The target is an anti-anti-sigma factor from the bacterium Saccharopolyspora, and the sequence used here may be only one domain of it. Proteins of this family bind anti-sigma factors and so help control which genes are transcribed. The binder is a nanobody, a single antibody domain of 119 residues that reaches its target mainly through three loops, CDR1, CDR2 and CDR3. Residues in both proteins are numbered sequentially along the chain shown, so the nanobody numbers do not follow an antibody numbering scheme.

Target sequence: MVSNADSPGPVPPQRGGSRRAPGPAPGALRVRVFQPGEGVVVVQVEGELDLAARNLLTGPLNEQLEAAVTVLVLDLSHVTFINSEGAAALVEARRLAEGRRTELVLVSSRAVDRLLRLLELTGRFNYAAREESSAR

Starting binder sequence: QVQLVESGGGLVQAGGSLRLSCAASGIISSILLMGWYRQAPGKERELVAGIVMLSSVTYYADSVKGRFTISRDNAKNTVYLQMNSLKPEDTAVYYCAAFNRFELDYKYWGQGTQVTVSS

Predicted complex (target, then binder):
Amino acid sequence: MVSNADSPGPVPPQRGGSRRAPGPAPGALRVRVFQPGEGVVVVQVEGELDLAARNLLTGPLNEQLEAAVTVLVLDLSHVTFINSEGAAALVEARRLAEGRRTELVLVSSRAVDRLLRLLELTGRFNYAAREESSAR
Amino acid sequence: QVQLVESGGGLVQAGGSLRLSCAASGIISSILLMGWYRQAPGKERELVAGIVMLSSVTYYADSVKGRFTISRDNAKNTVYLQMNSLKPEDTAVYYCAAFNRFELDYKYWGQGTQVTVSS
């Protein structure tokens, strides 16, 4: 069940070698950052990606993109709901990554794939760990 | 569990080439990243090169760009590091690593393979 009526609360800060936060309330966005090595970062996003979550995601993404990483993997595989504001956050992330010469790679989910297809944005991103067959 | 087995290390003259291989086995369907790290005596382990699985996206440490190439076999589960124009400062134990996308704070490591570059 996916809904943006339960806007998420603040997401705890996370870094490489991260501490996994407890599962959030329904609809809460959770962001974890992991750095496998210099120049590469994975940002894992869990929950619902809507307007409130967009604001919570923007800070961590900007921090990573300003750190001159070469590759940013945005793991959306645990995103259960996304709306047009969430999609706008992804487009903004792509724009910022291009400006920093960072390769942005998405790990998608069914919800994200569906919305990006509806908005005709699927071709705007690079994807990893995603085949036509569902991961669910 | 994921198991990683490196091969291809050895002794080579400066300017020479080596090709390292890393074969992965076990529960590999959720591996997000595979890559190579190295550790020279008295130094910390450092990233050399990596590949984002199923995406063709690769990344390299500045010290090896243009000389090293990471690739993977389309039949899957094996990642290669082609090392050209080797320098004595490339001497290290080279380790393969894999990151599971569900447990990103946990890395799988191979046993390491020694690369020695003589001047």

The starting design sat against a strand-rich face of the target. Its center was a greasy patch built from target residues V40, V42, V71, V73 and V105, with F34 and P36 to one side, the charged E103 close by, and A128 and A129 at another edge. From the binder, L32 and L33 of CDR1 covered V42, V73 and P36. V52, L54, S55, V57 and Y59 of CDR2 spread over V73, A129, A128, V71, E103, V105 and V40. In CDR3, F99 rested on P36, F102 on H78, L104 on F34 and V42, and D105 on F34, while the backbone of R101 hydrogen-bonded to Q44. The side chains of Y37 and K107 both hydrogen-bonded to the backbone of P36, and L47 lay against G37.

Every structure and every outcome below was computed; no experiment has tested any of them. Each step altered the current lead, which at first was the starting design.

**Step 1: S55N and Y59L**

With S55N and Y59L in place, binding to the target was predicted to be far weaker than for the current lead. Both positions are in CDR2, where S55 had touched the target's A128 and Y59 had covered V40 and V71. The model gave no trustworthy placement for the variant, so its new contacts cannot be read. Leucine lacks tyrosine's aromatic ring and hydroxyl, which may have mattered at position 59, but the two replacements were not separated. The starting design remained the lead.

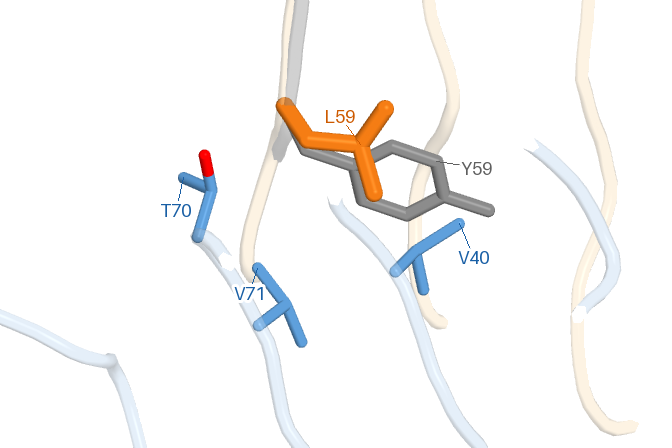
Y59L, with the old side chain in gray, the new one in orange and target residues V40, T70 and V71 in blue, laid onto the earlier design's pose. Dashes in these pictures mark polar contacts in a single prediction; a bond that most other predictions lack is treated as absent in the text.

**Step 2: V57A and R101L**

If V57A and R101L were made together, the binder was expected to bind the target far worse. V57, in CDR2, had rested on the target's V71, E103 and V105, while R101, in CDR3, had offered a hydrogen bond from its backbone to Q44. No reliable pose emerged for the pair. R101L removed a positive charge and V57A trimmed a hydrophobic side chain, and nothing here showed which change did the harm. Neither was carried forward.

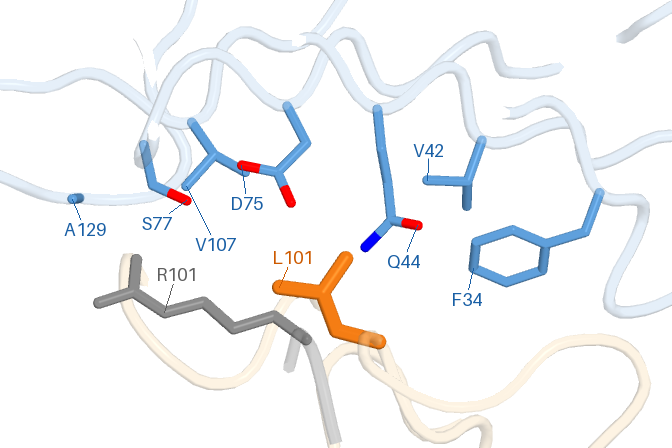
R101L, shown with target residues F34, V42, Q44, D75, S77, V107 and A129.

**Step 3: L33Y**

With L33Y applied, binding to the target was presumably much reduced, according to the model. L33 belongs to CDR1 and had lain against the target's P36. The tyrosine variant could not be placed with confidence, so the contacts do not explain the loss. One possible reason is that tyrosine brought a polar hydroxyl to a spot where leucine had been purely hydrophobic. L33 was kept.

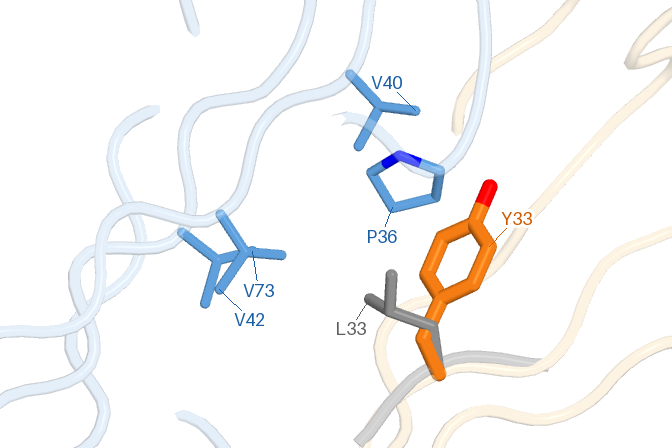
L33Y, laid onto the earlier design's pose, with target residues P36, V40, V42 and V73.

**Step 4: L33M and D105Y**

The variant carrying L33M and D105Y, judged against the target, showed a plain loss in predicted affinity. The first replacement returned to the CDR1 position beside P36; the second changed D105 of CDR3, which had rested on the target's F34. Again the model was unsure where the binder sat. Methionine is still hydrophobic, whereas D105Y exchanged a small, negatively charged residue for a large aromatic one. That is the bigger chemical change, but the pair does not reveal which replacement was responsible. The lead did not change.

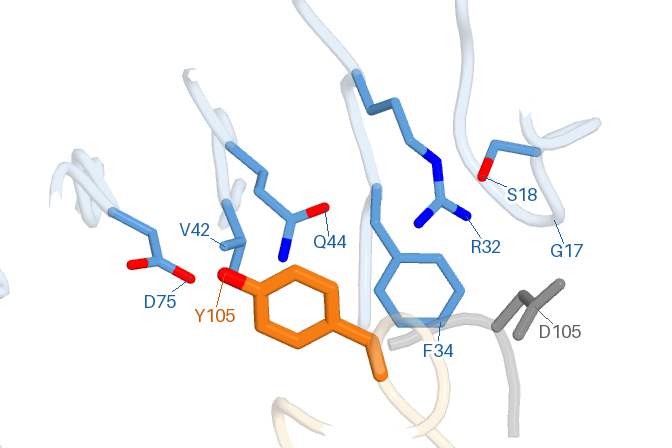
D105Y, laid onto the earlier design's pose, with target residues G17, S18, R32, F34, V42, Q44 and D75.

**Step 5: L54G**

With L54G in place, binding to the target was predicted to be far stronger than for the current lead. L54, in CDR2, had pressed on the target's A129. Glycine, with no side chain beyond a hydrogen, only grazed Y127, A128 and A129. The hydrogen bond from K107's side chain to the backbone of P36 also disappeared, so the prediction improved even as visible contacts were given up. A plausible inference is that leucine was too bulky for this edge of the site. The design with G54 became the current lead.

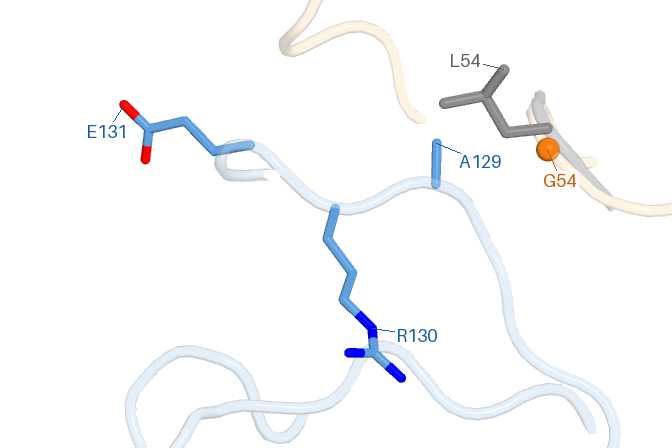
L54G, shown with target residues A129, R130 and E131.

**Step 6: L104Y**

If L104Y were made, the binder was expected to bind the target about equally well. In the current lead, L104 of CDR3 covered the target's F34 and Q44. Tyrosine kept both contacts, added V42, and formed a hydrogen bond to D75. In exchange, F99 lost its contact with F34, and the backbone hydrogen bond from R101 to Q44 was broken. These gains and losses may roughly have offset one another. L104 stayed in the lead.

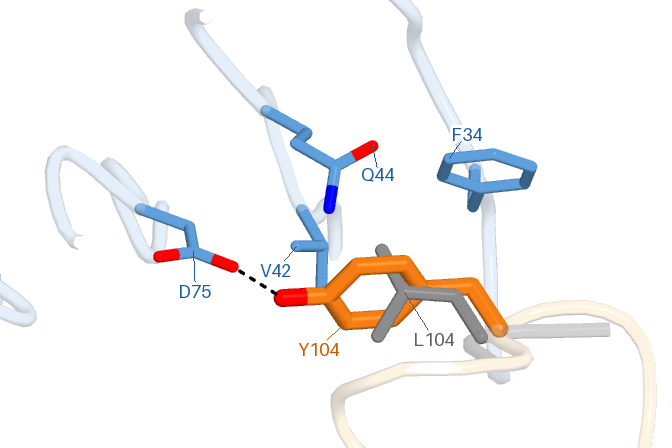
L104Y, shown with target residues F34, V42, Q44 and D75.

**Step 7: G54A and F102Y**

With G54A and F102Y applied, binding to the target was presumably much reduced, by the model's estimate. G54 had only skimmed Y127, A128 and A129, and F102, in CDR3, had rested on the target's H78. The variant had no dependable pose, so its contacts say nothing about the cause. Alanine adds just a methyl group and tyrosine just a hydroxyl, both small changes, and this step alone could not assign the loss to either. The lead kept G54 and F102.

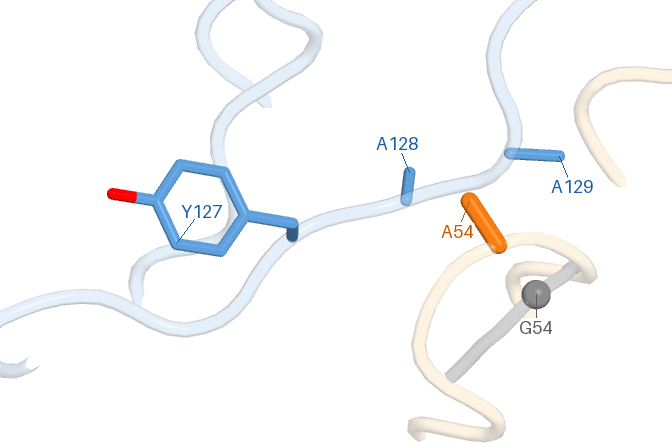
G54A, laid onto the earlier design's pose, with target residues Y127, A128 and A129.

**Step 8: I31D and G54A**

The variant with I31D and G54A, set against the target, showed a large loss in predicted affinity. I31, in CDR1, had made only slight contact with the target's A129, and G54 lay near the same edge. The placement was once more uncertain. I31D put a negative charge where a hydrophobic side chain had been, near a stretch of target that includes E131, so repulsion is possible. With G54A present as well, that remains a guess. Both replacements were dropped.

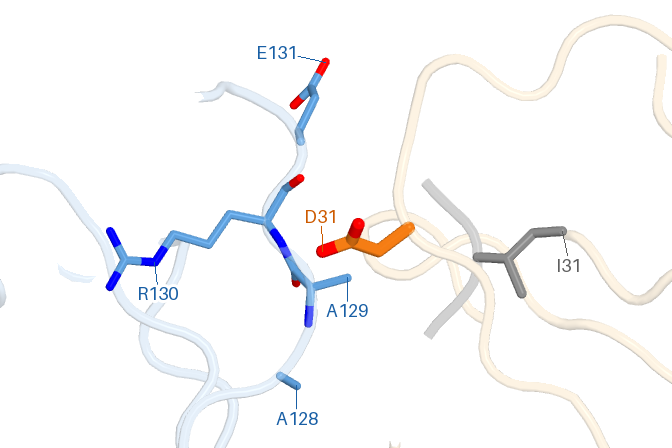
I31D, laid onto the earlier design's pose, with target residues A128, A129, R130 and E131.

**Step 9: F99A and F102Y**

With F99A and F102Y in place, binding to the target was predicted to be far weaker than for the current lead. F99 of CDR3 had covered the target's F34 and P36; A99 held no steady contact at all. Y102 left H78 and instead touched and hydrogen-bonded to E131, while L47 lost its contact with G37. Alanine is probably too small to replace the hydrophobic surface of phenylalanine, although the two replacements were made together. The lead was unchanged.

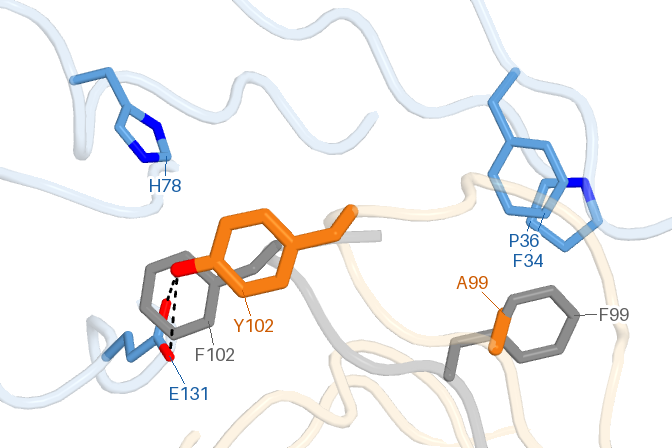
F99A and F102Y, shown with target residues F34, P36, H78 and E131.

**Step 10: F102Y**

If F102Y were made alone, the binder was expected to bind the target about as well as before. Y102 kept the contact with H78 and gained both contact and a hydrogen bond with E131, while the binder shifted somewhat on the target. The added hydrogen bond brought no predicted benefit. The result also sheds light on two earlier steps: since F102Y was tolerated by itself, the large losses in steps 7 and 9 more likely involved G54A and F99A. F102 was retained.

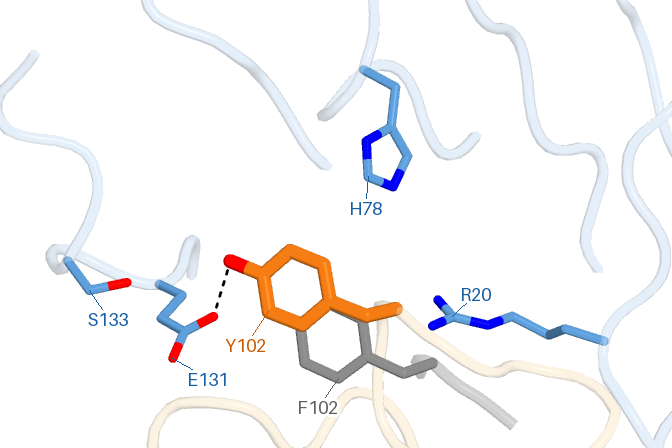
F102Y, shown with target residues R20, H78, E131 and S133.

**Step 11: L32M**

With L32M applied, binding to the target was presumably much reduced, as the model saw it. L32, in CDR1, had covered the target's V42 and V73. Methionine kept V42 but exchanged V73 for V107, and the whole pose moved. Both side chains are hydrophobic and similar in size, so the contacts do not account for so large a loss. L32 stayed.

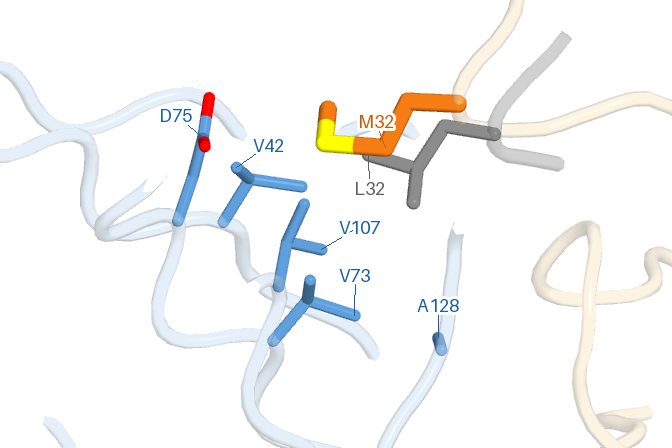
L32M, shown with target residues V42, V73, D75, V107 and A128.

**Step 12: L32P and L33K**

The variant with L32P and L33K, compared on the same target, showed no clear change in predicted affinity. The binder took up a different pose. P32 now lay on T70 rather than on V42 and V73, and K33 left P36 to touch T70 and form a salt bridge with E103. Opposite charges attract, so that bridge may have helped make up for the lost hydrophobic contacts. Because the pose differed, the step says little about either position in the original arrangement. The lead was not replaced.

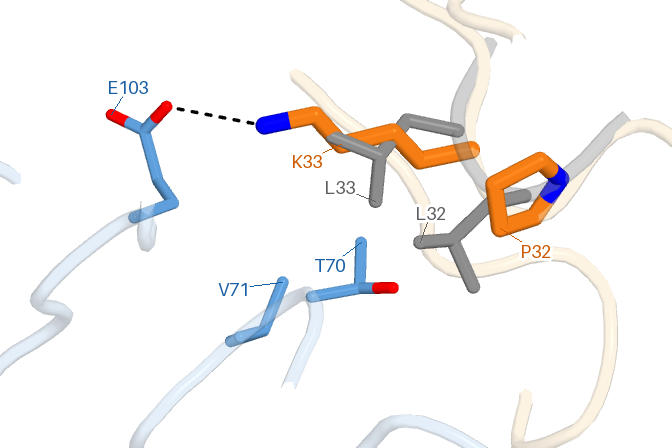
L32P and L33K, with the old binder laid onto the new pose, and target residues T70, V71 and E103.

**Step 13: V57A**

With V57A in place, binding to the target was predicted to be stronger than for the current lead. The smaller side chain kept V71 and E103 but gave up V105. Elsewhere, L47 gained a contact with E38, and F99 lost F34 while holding P36. Alanine may simply have relieved some crowding in CDR2. V57A had also been present in step 2, so R101L becomes the likelier source of that loss, although the lead had changed in between. A57 was carried forward in the new lead.

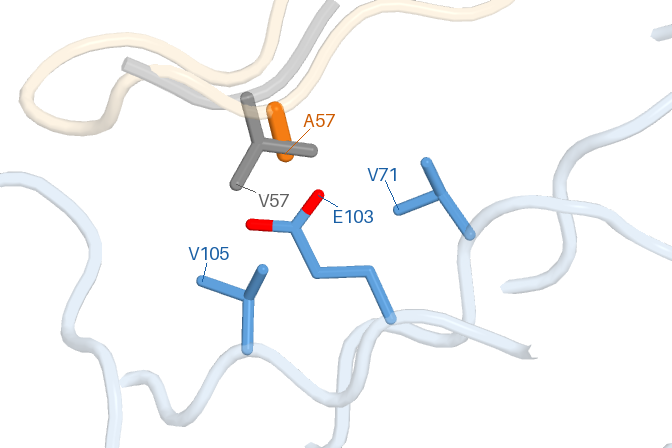
V57A, shown with target residues V71, E103 and V105.

**Step 14: Y59N**

If Y59N were made, the binder was expected to bind the target far worse. Y59 had covered V40 and V71. Asparagine held V40, added T70, and hydrogen-bonded through its side chain to the backbone of E38, but V71 was lost, as was the contact between L47 and E38. The new hydrogen bond apparently did not compensate for the loss of a large aromatic side chain. Y59 was kept.

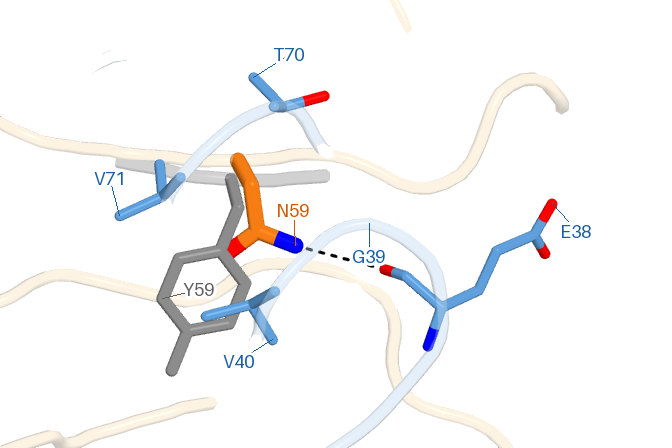
Y59N, shown with target residues E38, G39, V40, T70 and V71.

**Step 15: V52P**

With V52P applied, binding to the target was presumably much reduced, again by prediction. V52, in CDR2, had lain on the target's V73. The model could not settle on a pose for the proline variant. Proline's ring restricts the backbone, which may have disturbed the loop, though no contacts are available to confirm it. V52 remained.

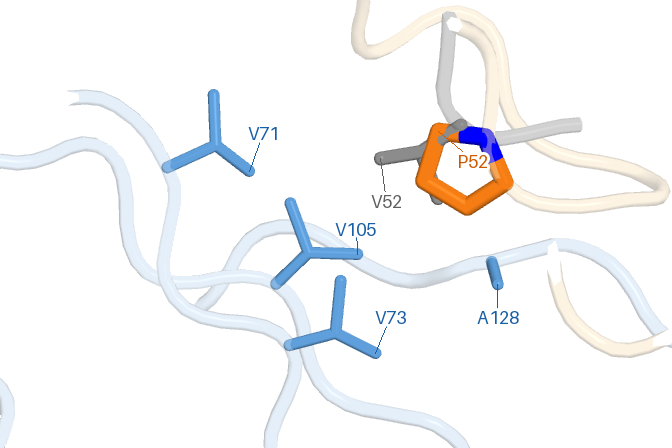
V52P, shown with target residues V71, V73, V105 and A128.

**Step 16: L33F and F99L**

The variant with L33F and F99L, weighed against the target, showed a gain in predicted affinity. F33 kept P36 and added V40, while L99 made only light contact with P36 and V42. The pose shifted: L47 exchanged E38 for V40, A57 lost V71, and Y59 gave up V71 but touched E38 and hydrogen-bonded through its side chain to that residue's backbone. The larger aromatic surface at position 33 may have helped, but the paired replacements cannot be credited separately. Both entered the lead.

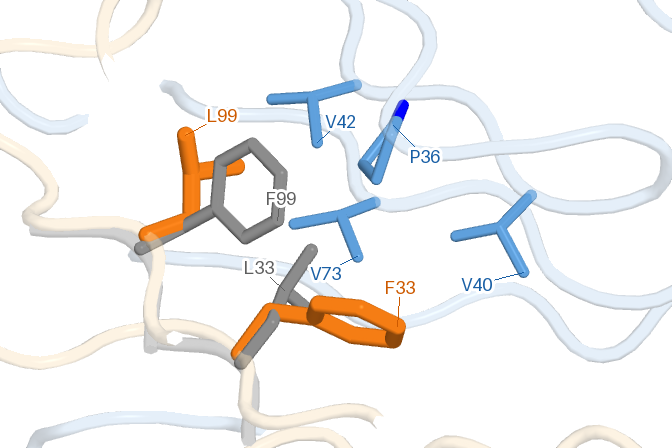
L33F and F99L, shown with target residues P36, V40, V42 and V73.

**The design that emerged**

The step 16 design was the best overall. It differs from the starting design by L33F, L54G, V57A and F99L, and its predicted binding was far stronger.

Final binder sequence: QVQLVESGGGLVQAGGSLRLSCAASGIISSILFMGWYRQAPGKERELVAGIVMGSSATYYADSVKGRFTISRDNAKNTVYLQMNSLKPEDTAVYYCAALNRFELDYKYWGQGTQVTVSS

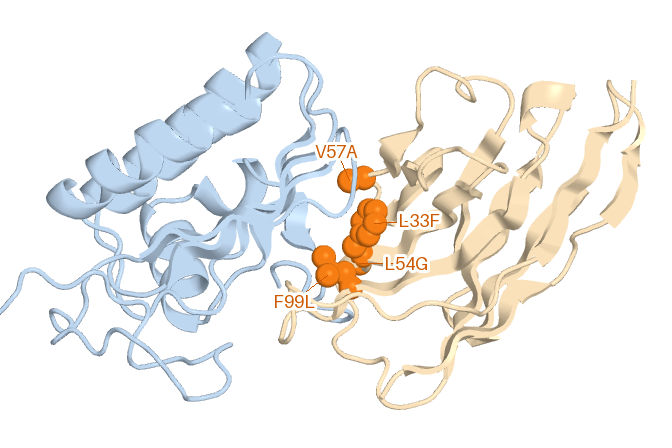
The whole final complex, with the target in pale blue, the binder in pale orange and the side chains that differ from the start as orange spheres.

**What this target wants from a binder**

The predictions favor a hydrophobic core facing the target's valine-rich strands. In the final model, L32 covered V42 and V73, V52 covered V73, and L104 covered F34, V42 and Q44. Leucine looks best at 32 in this pose, since even methionine was costly, and valine was clearly preferred to proline at 52. Position 104 was more forgiving, accepting tyrosine without a clear change.

Y59 deserves protection. Its large aromatic side chain reached E38, G39, V40 and T70, with a hydrogen bond to the backbone of E38. Asparagine alone was predicted to be far worse, and leucine fared badly too, though alongside S55N.

CDR2 also needs small side chains at two places. Glycine was strongly favored over leucine at 54, and alanine there appeared in two poor pairs. At 57, alanine was favored over valine. Filling every gap is therefore not the goal.

Positions 33 and 99 call for more caution. Phenylalanine at 33 did well with leucine at 99, whereas tyrosine at 33 did badly in the starting design. Alanine at 99 probably gave up too much hydrophobic surface. At 102, phenylalanine and tyrosine seemed interchangeable.

Finally, extra polar contacts were no guarantee of improvement: new hydrogen bonds at 59, 102 and 104 brought no predicted gain. R101 and D105 are best left alone until each is tested singly, because their replacements failed only in company.